Tuning a nanobody against a DUF5130 family protein

The target was a DUF5130 family protein from Actinomycetes, possibly a single domain of it. Its binding site lay mostly on helices and combined leucines and alanines with polar and charged side chains.

Target sequence: MRSAPRHRRLQEAELMAPGSDFSRAQRLELQRSIDLGRQICGLGFGVFIGELPAGRESAEAAHARLADPAGAVLIAADPSARTIEIVTGTHAMRVLDDRSCELAVLAMKSSFEAGDLVGGVRDAVNLLAQRARAPRVMHQDEPA

Starting nanobody: EVQLVESGGGLVQAGGSLRLSCVASGIDFSKRVMAWYRQPPGNERDWVATILGSITLYADSVKGRFTVSRDNAKNTLYLQMNSLEPEDTATYYCWDARNGIWGQGTLVTVSS

Backbone model:
């Protein structure tokens, strides 16, 4: 590949992993999931499916290339190494706890083992977005 | 044609118990991430519990009092609510992560 990667394309269009074949319908579904996640919770979602030669460090480097890393969540999967990483930016981690990310990874692993990468990512984005949608953050001493 | 239908809500005294049900149609229940959320009067929906297979997670406010479970043969998700408190008053919704859909909700009112 001769063109330099673009950060906006990594954030929104890096749904295609090197060496994997997604149909046009699958790419549209993944993009729709990403768009809906941002709509629900305000965080950016990035999806990278491809080689992560340094595992989590590779995922962190990809996350840093997103347009607004602090407000972004990267879902990164390496199918050949069978690894999944979720990287949350500094603002994203205030609304997403580690337990929700761990559950999202487990859900993705389950779907990936059944051969359903698109469904696994959709589950994870929907789950994380609903958990990141802020509940009432102010403590109330009396009914509103 | 995916549908989620909650039931089992009602009026209960503080300290009491209820079991909510969510019957799903049009989906394969066994490998889905399913969750319960609740919407207290005048507030936004809050997460309550999540289940994937045998793995369960709970909001801190309900740990030890609520248990989420599923019966895959009946395509039904359950929420067993014990030691209910007035602040548990809410409309309870079941949710399917794959499709991002909600049920219609079932109202639980806990009186003092």
């Amino acid at each position: 590949m001769r063109s330099a990667p673009r950060h906006r394309r990594l954030q929104e269009a890096e749904l295609m992993a090197p060496g994997s074949d997604f149909s046009r319908a699958q790419r549209l579904e993944l993009q729709r999931s990403i768009d809906l996640g941002r709509q629900i919770c305000g965080l950016g979602f990035g999806v990278f499916i491809g080689e992560l030669p340094a595992g989590r460090e590779s995922a962190e480097a990809a996350h840093a290339r997103l347009a607004d890393p602090a407000g972004a969540v990267l879902i990164a999967a390496d199918p050949s190494a069978r690894t999944i990483e979720i990287v949350t930016g500094t603002h994203a981690m205030r609304v997403l706890d580690d337990r929700s990310c761990e559950l999202a990874v487990l859900a993705m692993k389950s779907s990936f083992e059944a051969g359903d990468l698109v469904g696994g990512v959709r589950d994870a984005v929907n789950l994380l977005a609903q958990r990141a949608r802020a509940p009432r953050v102010m403590h109330q001493d009396e009914p509103a | 044609e995916v549908q989620l239908v909650e039931s089992g809500g009602g009026l209960v005294q503080a300290g009491g118990s209820l079991r909510l049900s969510c019957v799903a149609s049009g989906i394969d229940f066994s490998k889905r991430v399913m969750a319960w959320y609740r919407q207290p009067p005048g507030n936004e929906r809050d997460w309550v519990a999540t289940i994937l297979g045998s793995i369960t997670l709970y909001a801190d406010s309900v740990k030890g009092r609520f248990t989420v479970s599923r019966d895959n043969a009946k395509n039904t998700l359950y929420l067993q609510m014990n030691s209910l408190e007035p602040e548990d008053t809410a409309t309870y919704y079941c949710w399917d992560a794959r499709n991002g859909i909600w049920g219609q909700g079932t109202l639980v009112t806990v009186s003092s």

All structures and effects came from computation, not from experiment. Numbering runs sequentially along each chain, without an antibody scheme. Mutated residues belong to the nanobody, and the residues they touch belong to the target. Each step began from the working design, the best one up to that point.

1. The first step put arginine in place of Leu52 and glycine in place of Arg98. In CDR2, Leu52 had rested against Leu103, Leu106 and Ala107; in CDR3, Arg98 had formed salt bridges with Asp116 and Asp123 and hydrogen bonds with Ser111 and the Gly119 backbone. Predicted affinity decreased sharply, and the pair was dropped. No reliable binding pose emerged. Either adding charge to a greasy patch or removing the salt bridges could have been responsible.

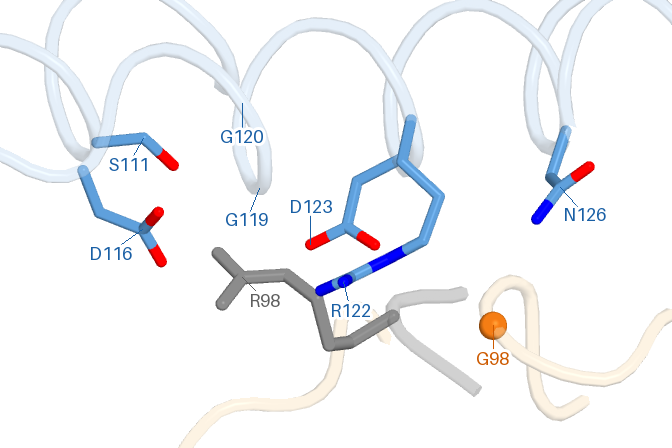
Glycine in place of Arg98, with the old side chain gray, the new residue orange and target residues, including Asp116 and Asp123, blue. Only one of the repeated predictions is pictured each time, with dashes for its possible hydrogen bonds; the description keeps to bonds found in a majority of the models.

2. Tryptophan went in place of Lys31, which grazed Ser110 from CDR1, and asparagine in place of Thr50, which leaned on Leu103 from CDR2. The pair was predicted to destabilize the complex severely and was discarded. The nanobody could not be placed with confidence; perhaps tryptophan was too bulky, or asparagine too polar beside a leucine.

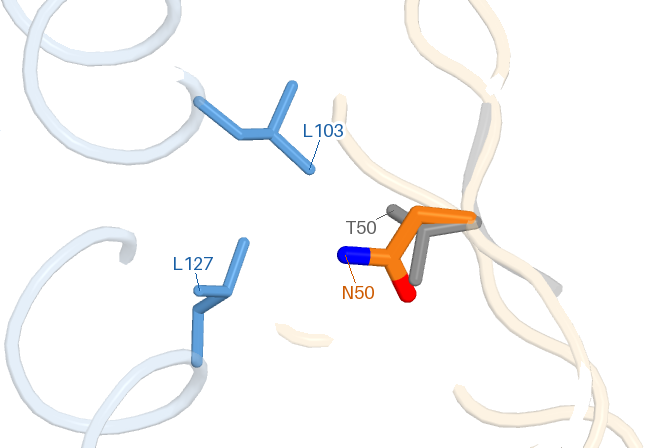
Asparagine in place of Thr50, overlaid on the earlier pose near target Leu103 and Leu127.

3. CDR2 received valine in place of Ile55, which touched Leu106, and aspartate in place of Leu57, which lay against Arg99 and Leu103. The modelled interaction got stronger, and this became the working design. Val55 only brushed Leu106, while Asp57 kept both contacts and added a salt bridge to Arg99. The nanobody's Asn99 also gained a hydrogen bond to Arg122. Charge pairing plausibly helped, though neither mutation was tested alone.

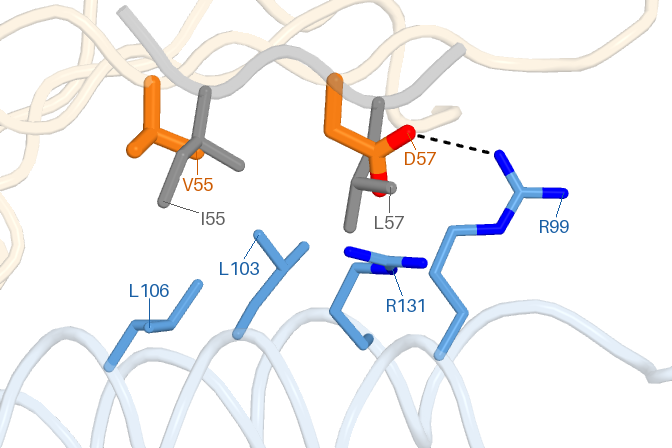
Aspartate in place of Leu57 and valine in place of Ile55, with target Arg99, Leu103 and Leu106.

4. Next came glutamine in place of Arg98, the partner of Asp116 and Asp123, and serine in place of Gly100, which skimmed Asn126. The predicted effect was strongly negative, so neither stayed. There was no trustworthy pose to inspect, but neutral glutamine cannot form salt bridges, a likely cost.

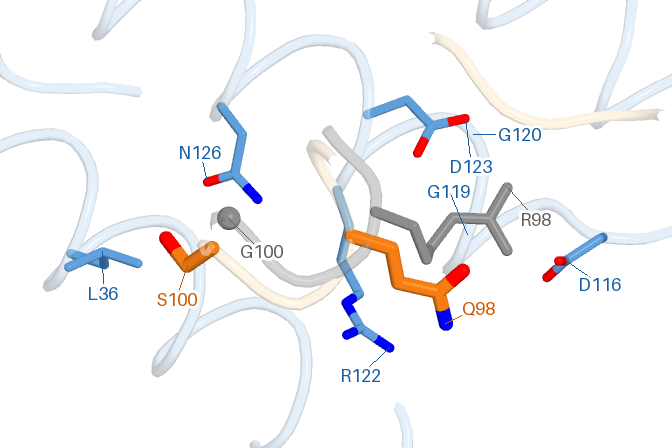
Glutamine in place of Arg98 and serine in place of Gly100, overlaid on the earlier pose near target Asp116, Asp123 and Asn126.

5. Phenylalanine was introduced in place of both Tyr58 and Ala97, which made backbone hydrogen bonds to Arg99 and Asn126, respectively. This was predicted to be very harmful and was rejected. No convincing complex formed in the model. A ring may have crowded the small space at position 97, although the two effects could not be separated.

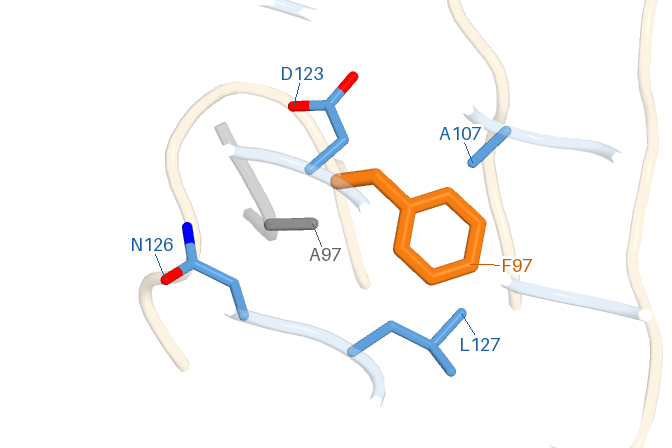
Phenylalanine in place of Ala97, with target Ala107, Asp123, Asn126 and Leu127.

6. This step combined alanine in place of Thr50 with serine in place of Gly100. The old residues had lightly touched Arg131 and Asn126, respectively. Predicted affinity hardly moved, and the working design stood. Ser100 settled against Asn126 and Ala50 grazed Leu103 and Arg131, while the nanobody's Val33 lost contact with Ala107. Tolerance of serine here pointed to glutamine as the problem in step 4.

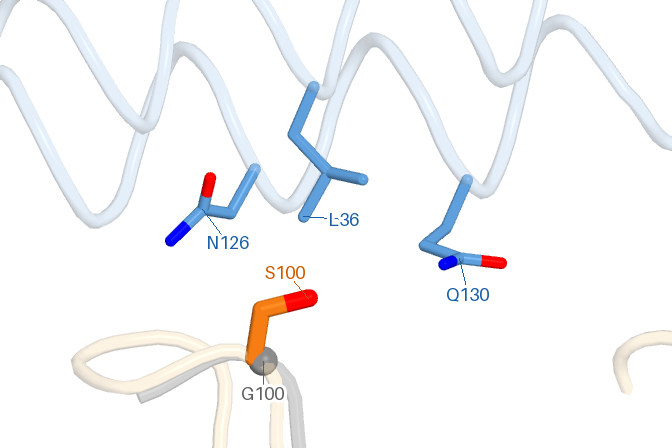
Serine in place of Gly100, with target Leu36, Asn126 and Gln130.

7. Proline was tried in place of Arg98, which made backbone hydrogen bonds to Arg122 and Asp123 as well as its salt bridges. The modelled interaction got far weaker, so arginine stayed. No dependable pose remained, probably because proline lacks both the charge and a backbone hydrogen bond donor, and also constrains the loop.

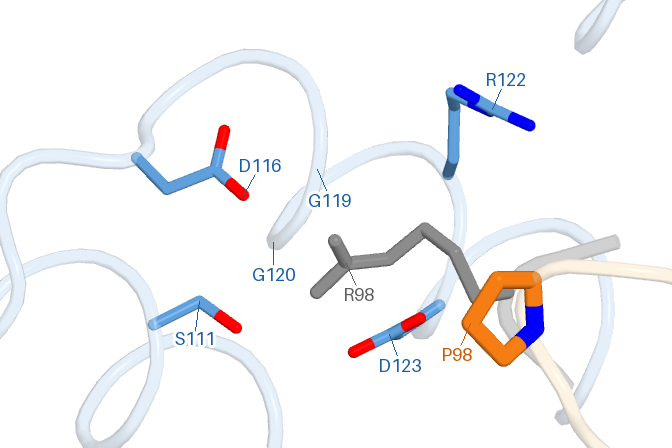
Proline in place of Arg98, overlaid on the earlier pose near target Asp116, Arg122 and Asp123.

8. Tryptophan went in place of Tyr58, which had a backbone hydrogen bond to Arg99. The mutation was predicted to be harmless, but offered no gain and was not kept. Trp58 made no lasting contact, and the nanobody's Thr56 took over the backbone bond, perhaps compensating. Its neighbor Asp57 lost the salt bridge to Arg99, suggesting that this particular pairing was dispensable.

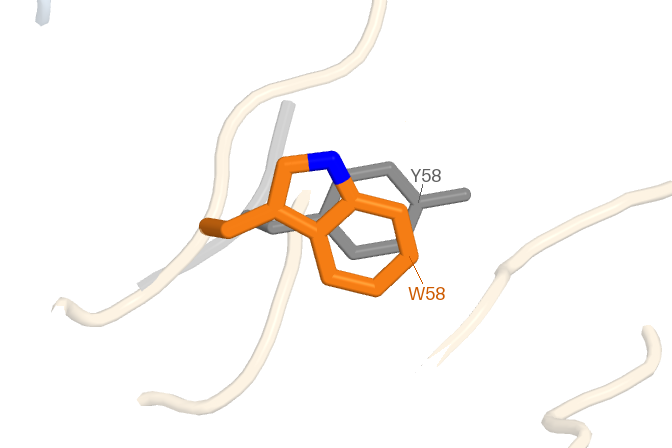
Tryptophan in place of Tyr58, with no target residue near enough to draw.

9. Valine was put in place of Leu52, which at this point contacted Leu106 and Ala107. Predicted affinity increased, and Val52 joined the working design. It reached Leu103 as well as both earlier partners. The shorter, branched side chain apparently fitted this hydrophobic helix face more snugly.

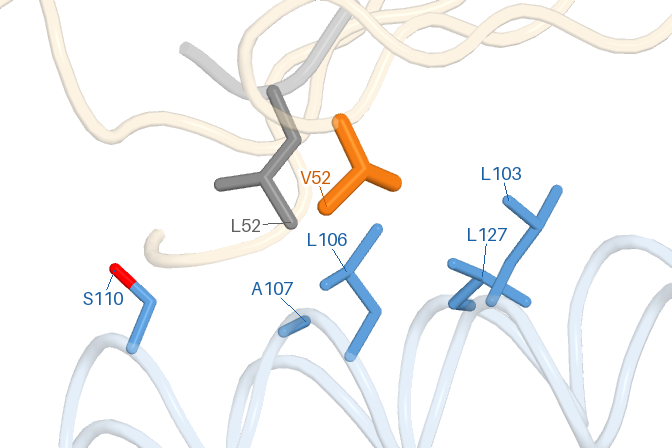
Valine in place of Leu52, with target Leu103, Leu106 and Ala107.

10. The next mutation was glutamate in place of Thr56, then linked to Arg99 by a backbone hydrogen bond. The predicted effect was neutral, and threonine remained. Glu56 found no steady partner, suggesting that an acid gains little merely by being near an arginine.

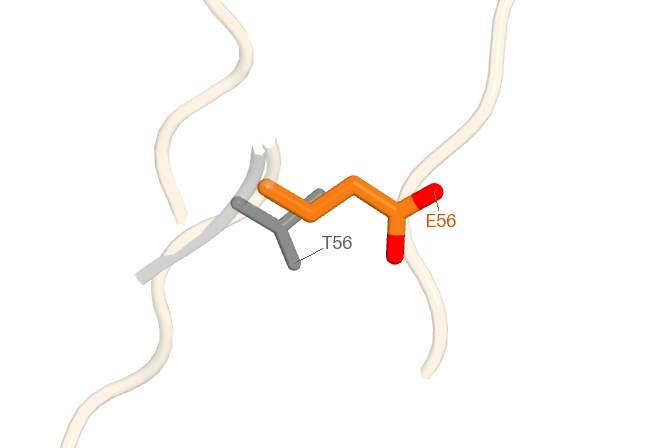
Glutamate in place of Thr56, with no target residue within drawing range.

11. Leucine returned in place of Val52, alongside glutamate in place of Asp57. Val52 had covered Leu103, Leu106 and Ala107; Asp57 had touched Arg99 and Leu103, with its salt bridge now going to Arg131. The pair was predicted to destabilize the complex and was set aside. Both positions lost Leu103, although Glu57 bridged to Arg99. Undoing step 9 probably explained at least part of the decline.

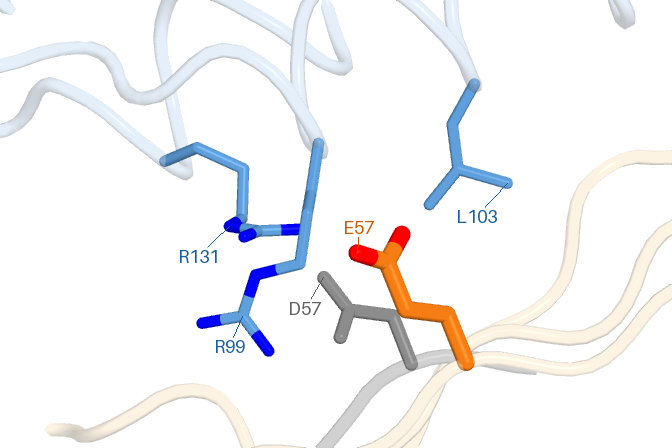
Glutamate in place of Asp57, with target Arg99, Leu103 and Arg131.

12. CDR1 took valine in place of Phe29, which had no regular target contact, and threonine in place of Lys31, which brushed Ser110 and Ala114. The modelled interaction was about as strong as before, and neither was adopted. Neither new residue engaged the target, so both positions seemed peripheral.

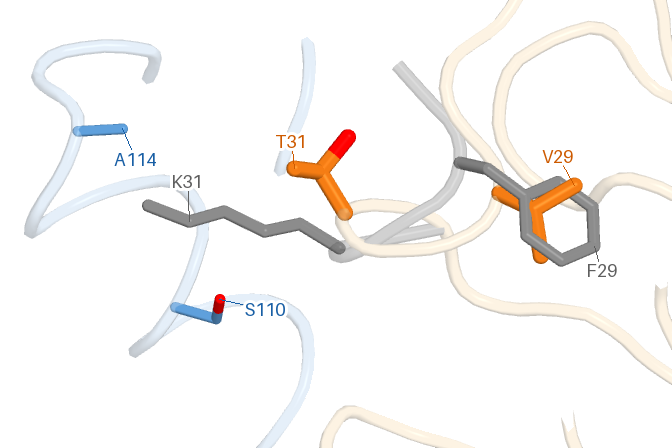
Threonine in place of Lys31 and valine in place of Phe29, with target Ser110 and Ala114.

13. Lysine went in place of Arg98, still paired with Asp116 and Asp123, and asparagine in place of Gly100, still just touching Asn126. Predicted affinity decreased, and the working design was retained. In a shifted pose, Lys98 lost both salt bridges and lay against the similarly charged Arg122, while Asn100 met Asn126 and hydrogen-bonded to Gln130. Positive charge alone seemed a poor substitute for arginine's broad, hydrogen-bonding tip.

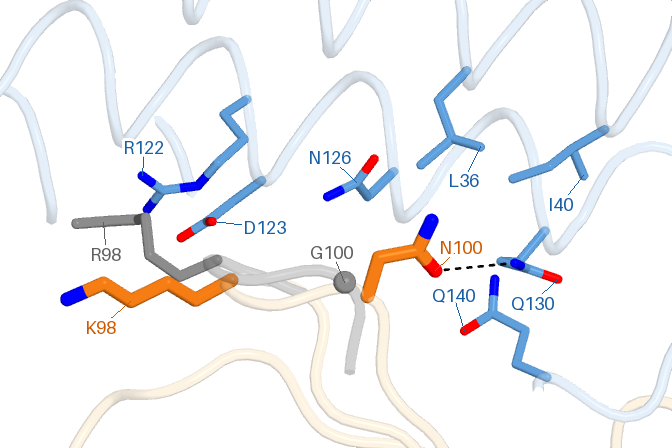
Lysine in place of Arg98 and asparagine in place of Gly100, with target Arg122, Asp123, Asn126 and Gln130.

14. This step put glutamate in place of Val55, which rested on Leu106, and leucine in place of Asp57, which touched Arg99 and Leu103 and paired with Arg131. The predicted effect was negative, and both were dropped. The pose moved, with Glu55 against Leu106 and Leu57 holding only Leu103. Removing an acid from among arginines, or setting one against a leucine, could each have hurt.

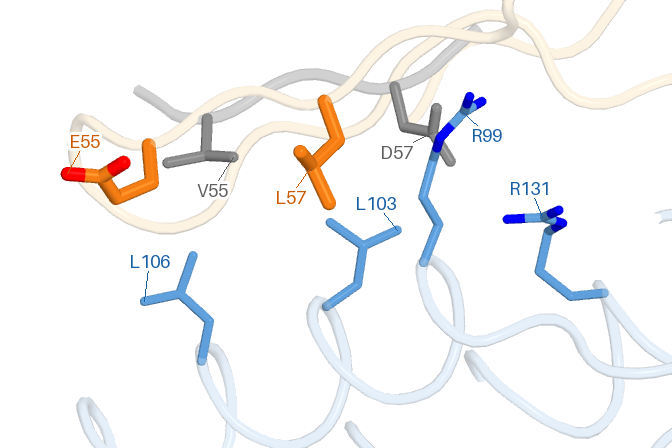
Leucine in place of Asp57 and glutamate in place of Val55, with target Arg99, Leu103, Leu106 and Arg131.

15. Isoleucine was tried in place of Val33, which sat against Asp123 and Leu127, with serine in place of the nanobody's Asn99, which grazed Arg122. Predicted affinity stayed level, so neither was carried forward. Ile33 added contact with Ala107 and Ser99 made none, while the nanobody's Arg98 lost hydrogen bonds to Ser111 and Asp123. Gains and losses may have cancelled.

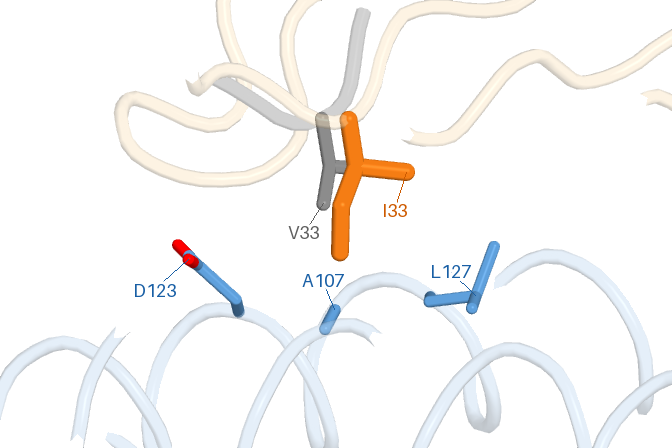
Isoleucine in place of Val33, with target Ala107, Asp123 and Leu127.

16. Alanine went in place of Arg32, a CDR1 residue with no stable target contact, and asparagine in place of Gly100, which skimmed Asn126. The pair was predicted to stabilize the complex and entered the working design. Ala32 stayed clear of the target, while Asn100 nestled against Leu36 and hydrogen-bonded to Gln130. Unlike in step 13, the nanobody kept Arg98, which may have let asparagine pay off, though Ala32 could also have contributed indirectly.

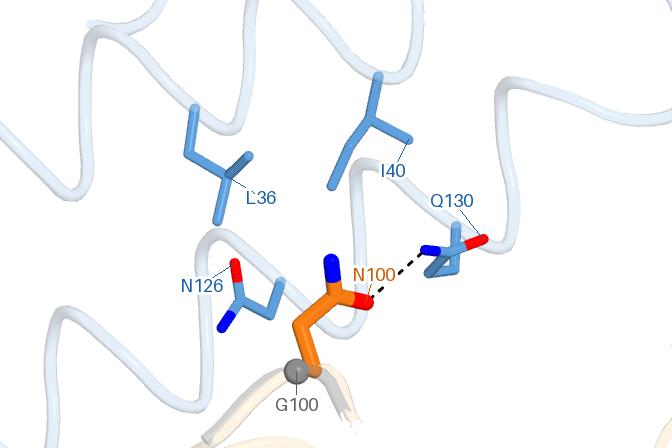
Asparagine in place of Gly100, with target Leu36, Ile40, Asn126 and Gln130.

17. Valine was put in place of Phe29 and leucine in place of CDR2's Gly53; neither original residue consistently touched the target. The modelled interaction was essentially unchanged, and the pair was left out. Leu53 reached Leu106 and Ser110, and the contacts did not explain why this brought no benefit.

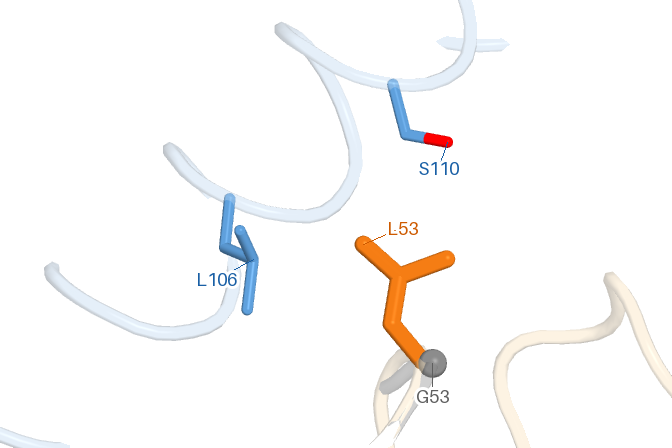
Leucine in place of Gly53, with target Leu106 and Ser110.

The best design came from step 16 and carried Ala32, Val52, Val55, Asp57 and Asn100. Its interface was modelled with confidence, and its predicted affinity was far above that of the starting nanobody.

Final nanobody: EVQLVESGGGLVQAGGSLRLSCVASGIDFSKAVMAWYRQPPGNERDWVATIVGSVTDYADSVKGRFTVSRDNAKNTLYLQMNSLEPEDTATYYCWDARNNIWGQGTLVTVSS

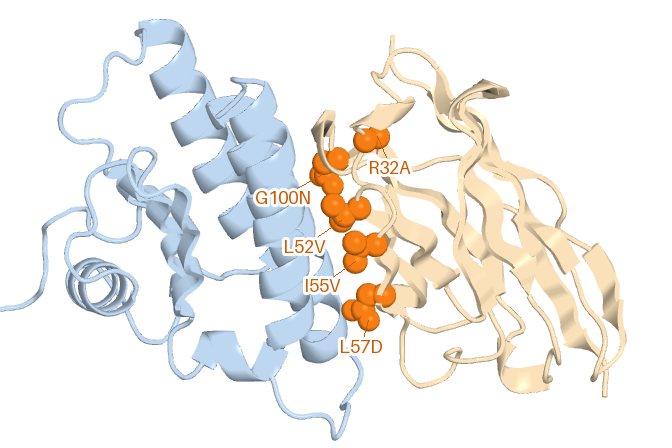
The whole final complex, with the target pale blue, the nanobody pale orange and side chains that differ from the start as orange spheres.

Above all, the predictions favored arginine at nanobody position 98, facing target Asp116 and Asp123. Against the target's Leu103, Leu106 and Ala107 they favored compact hydrophobic residues, most clearly valine at 52. With less certainty, since these arrived in pairs, they favored valine at 55, aspartate at 57 near target Arg99 and Arg131, and asparagine at 100 beside target Gln130. The nanobody's Trp47, Trp95 and Trp102 lined the target stretch from Asn126 to Arg131 but were never varied. The predictions argued against replacing Arg98, even with lysine, and more tentatively against charge at 52 or 55, asparagine at 50, and large rings at 31 or 97.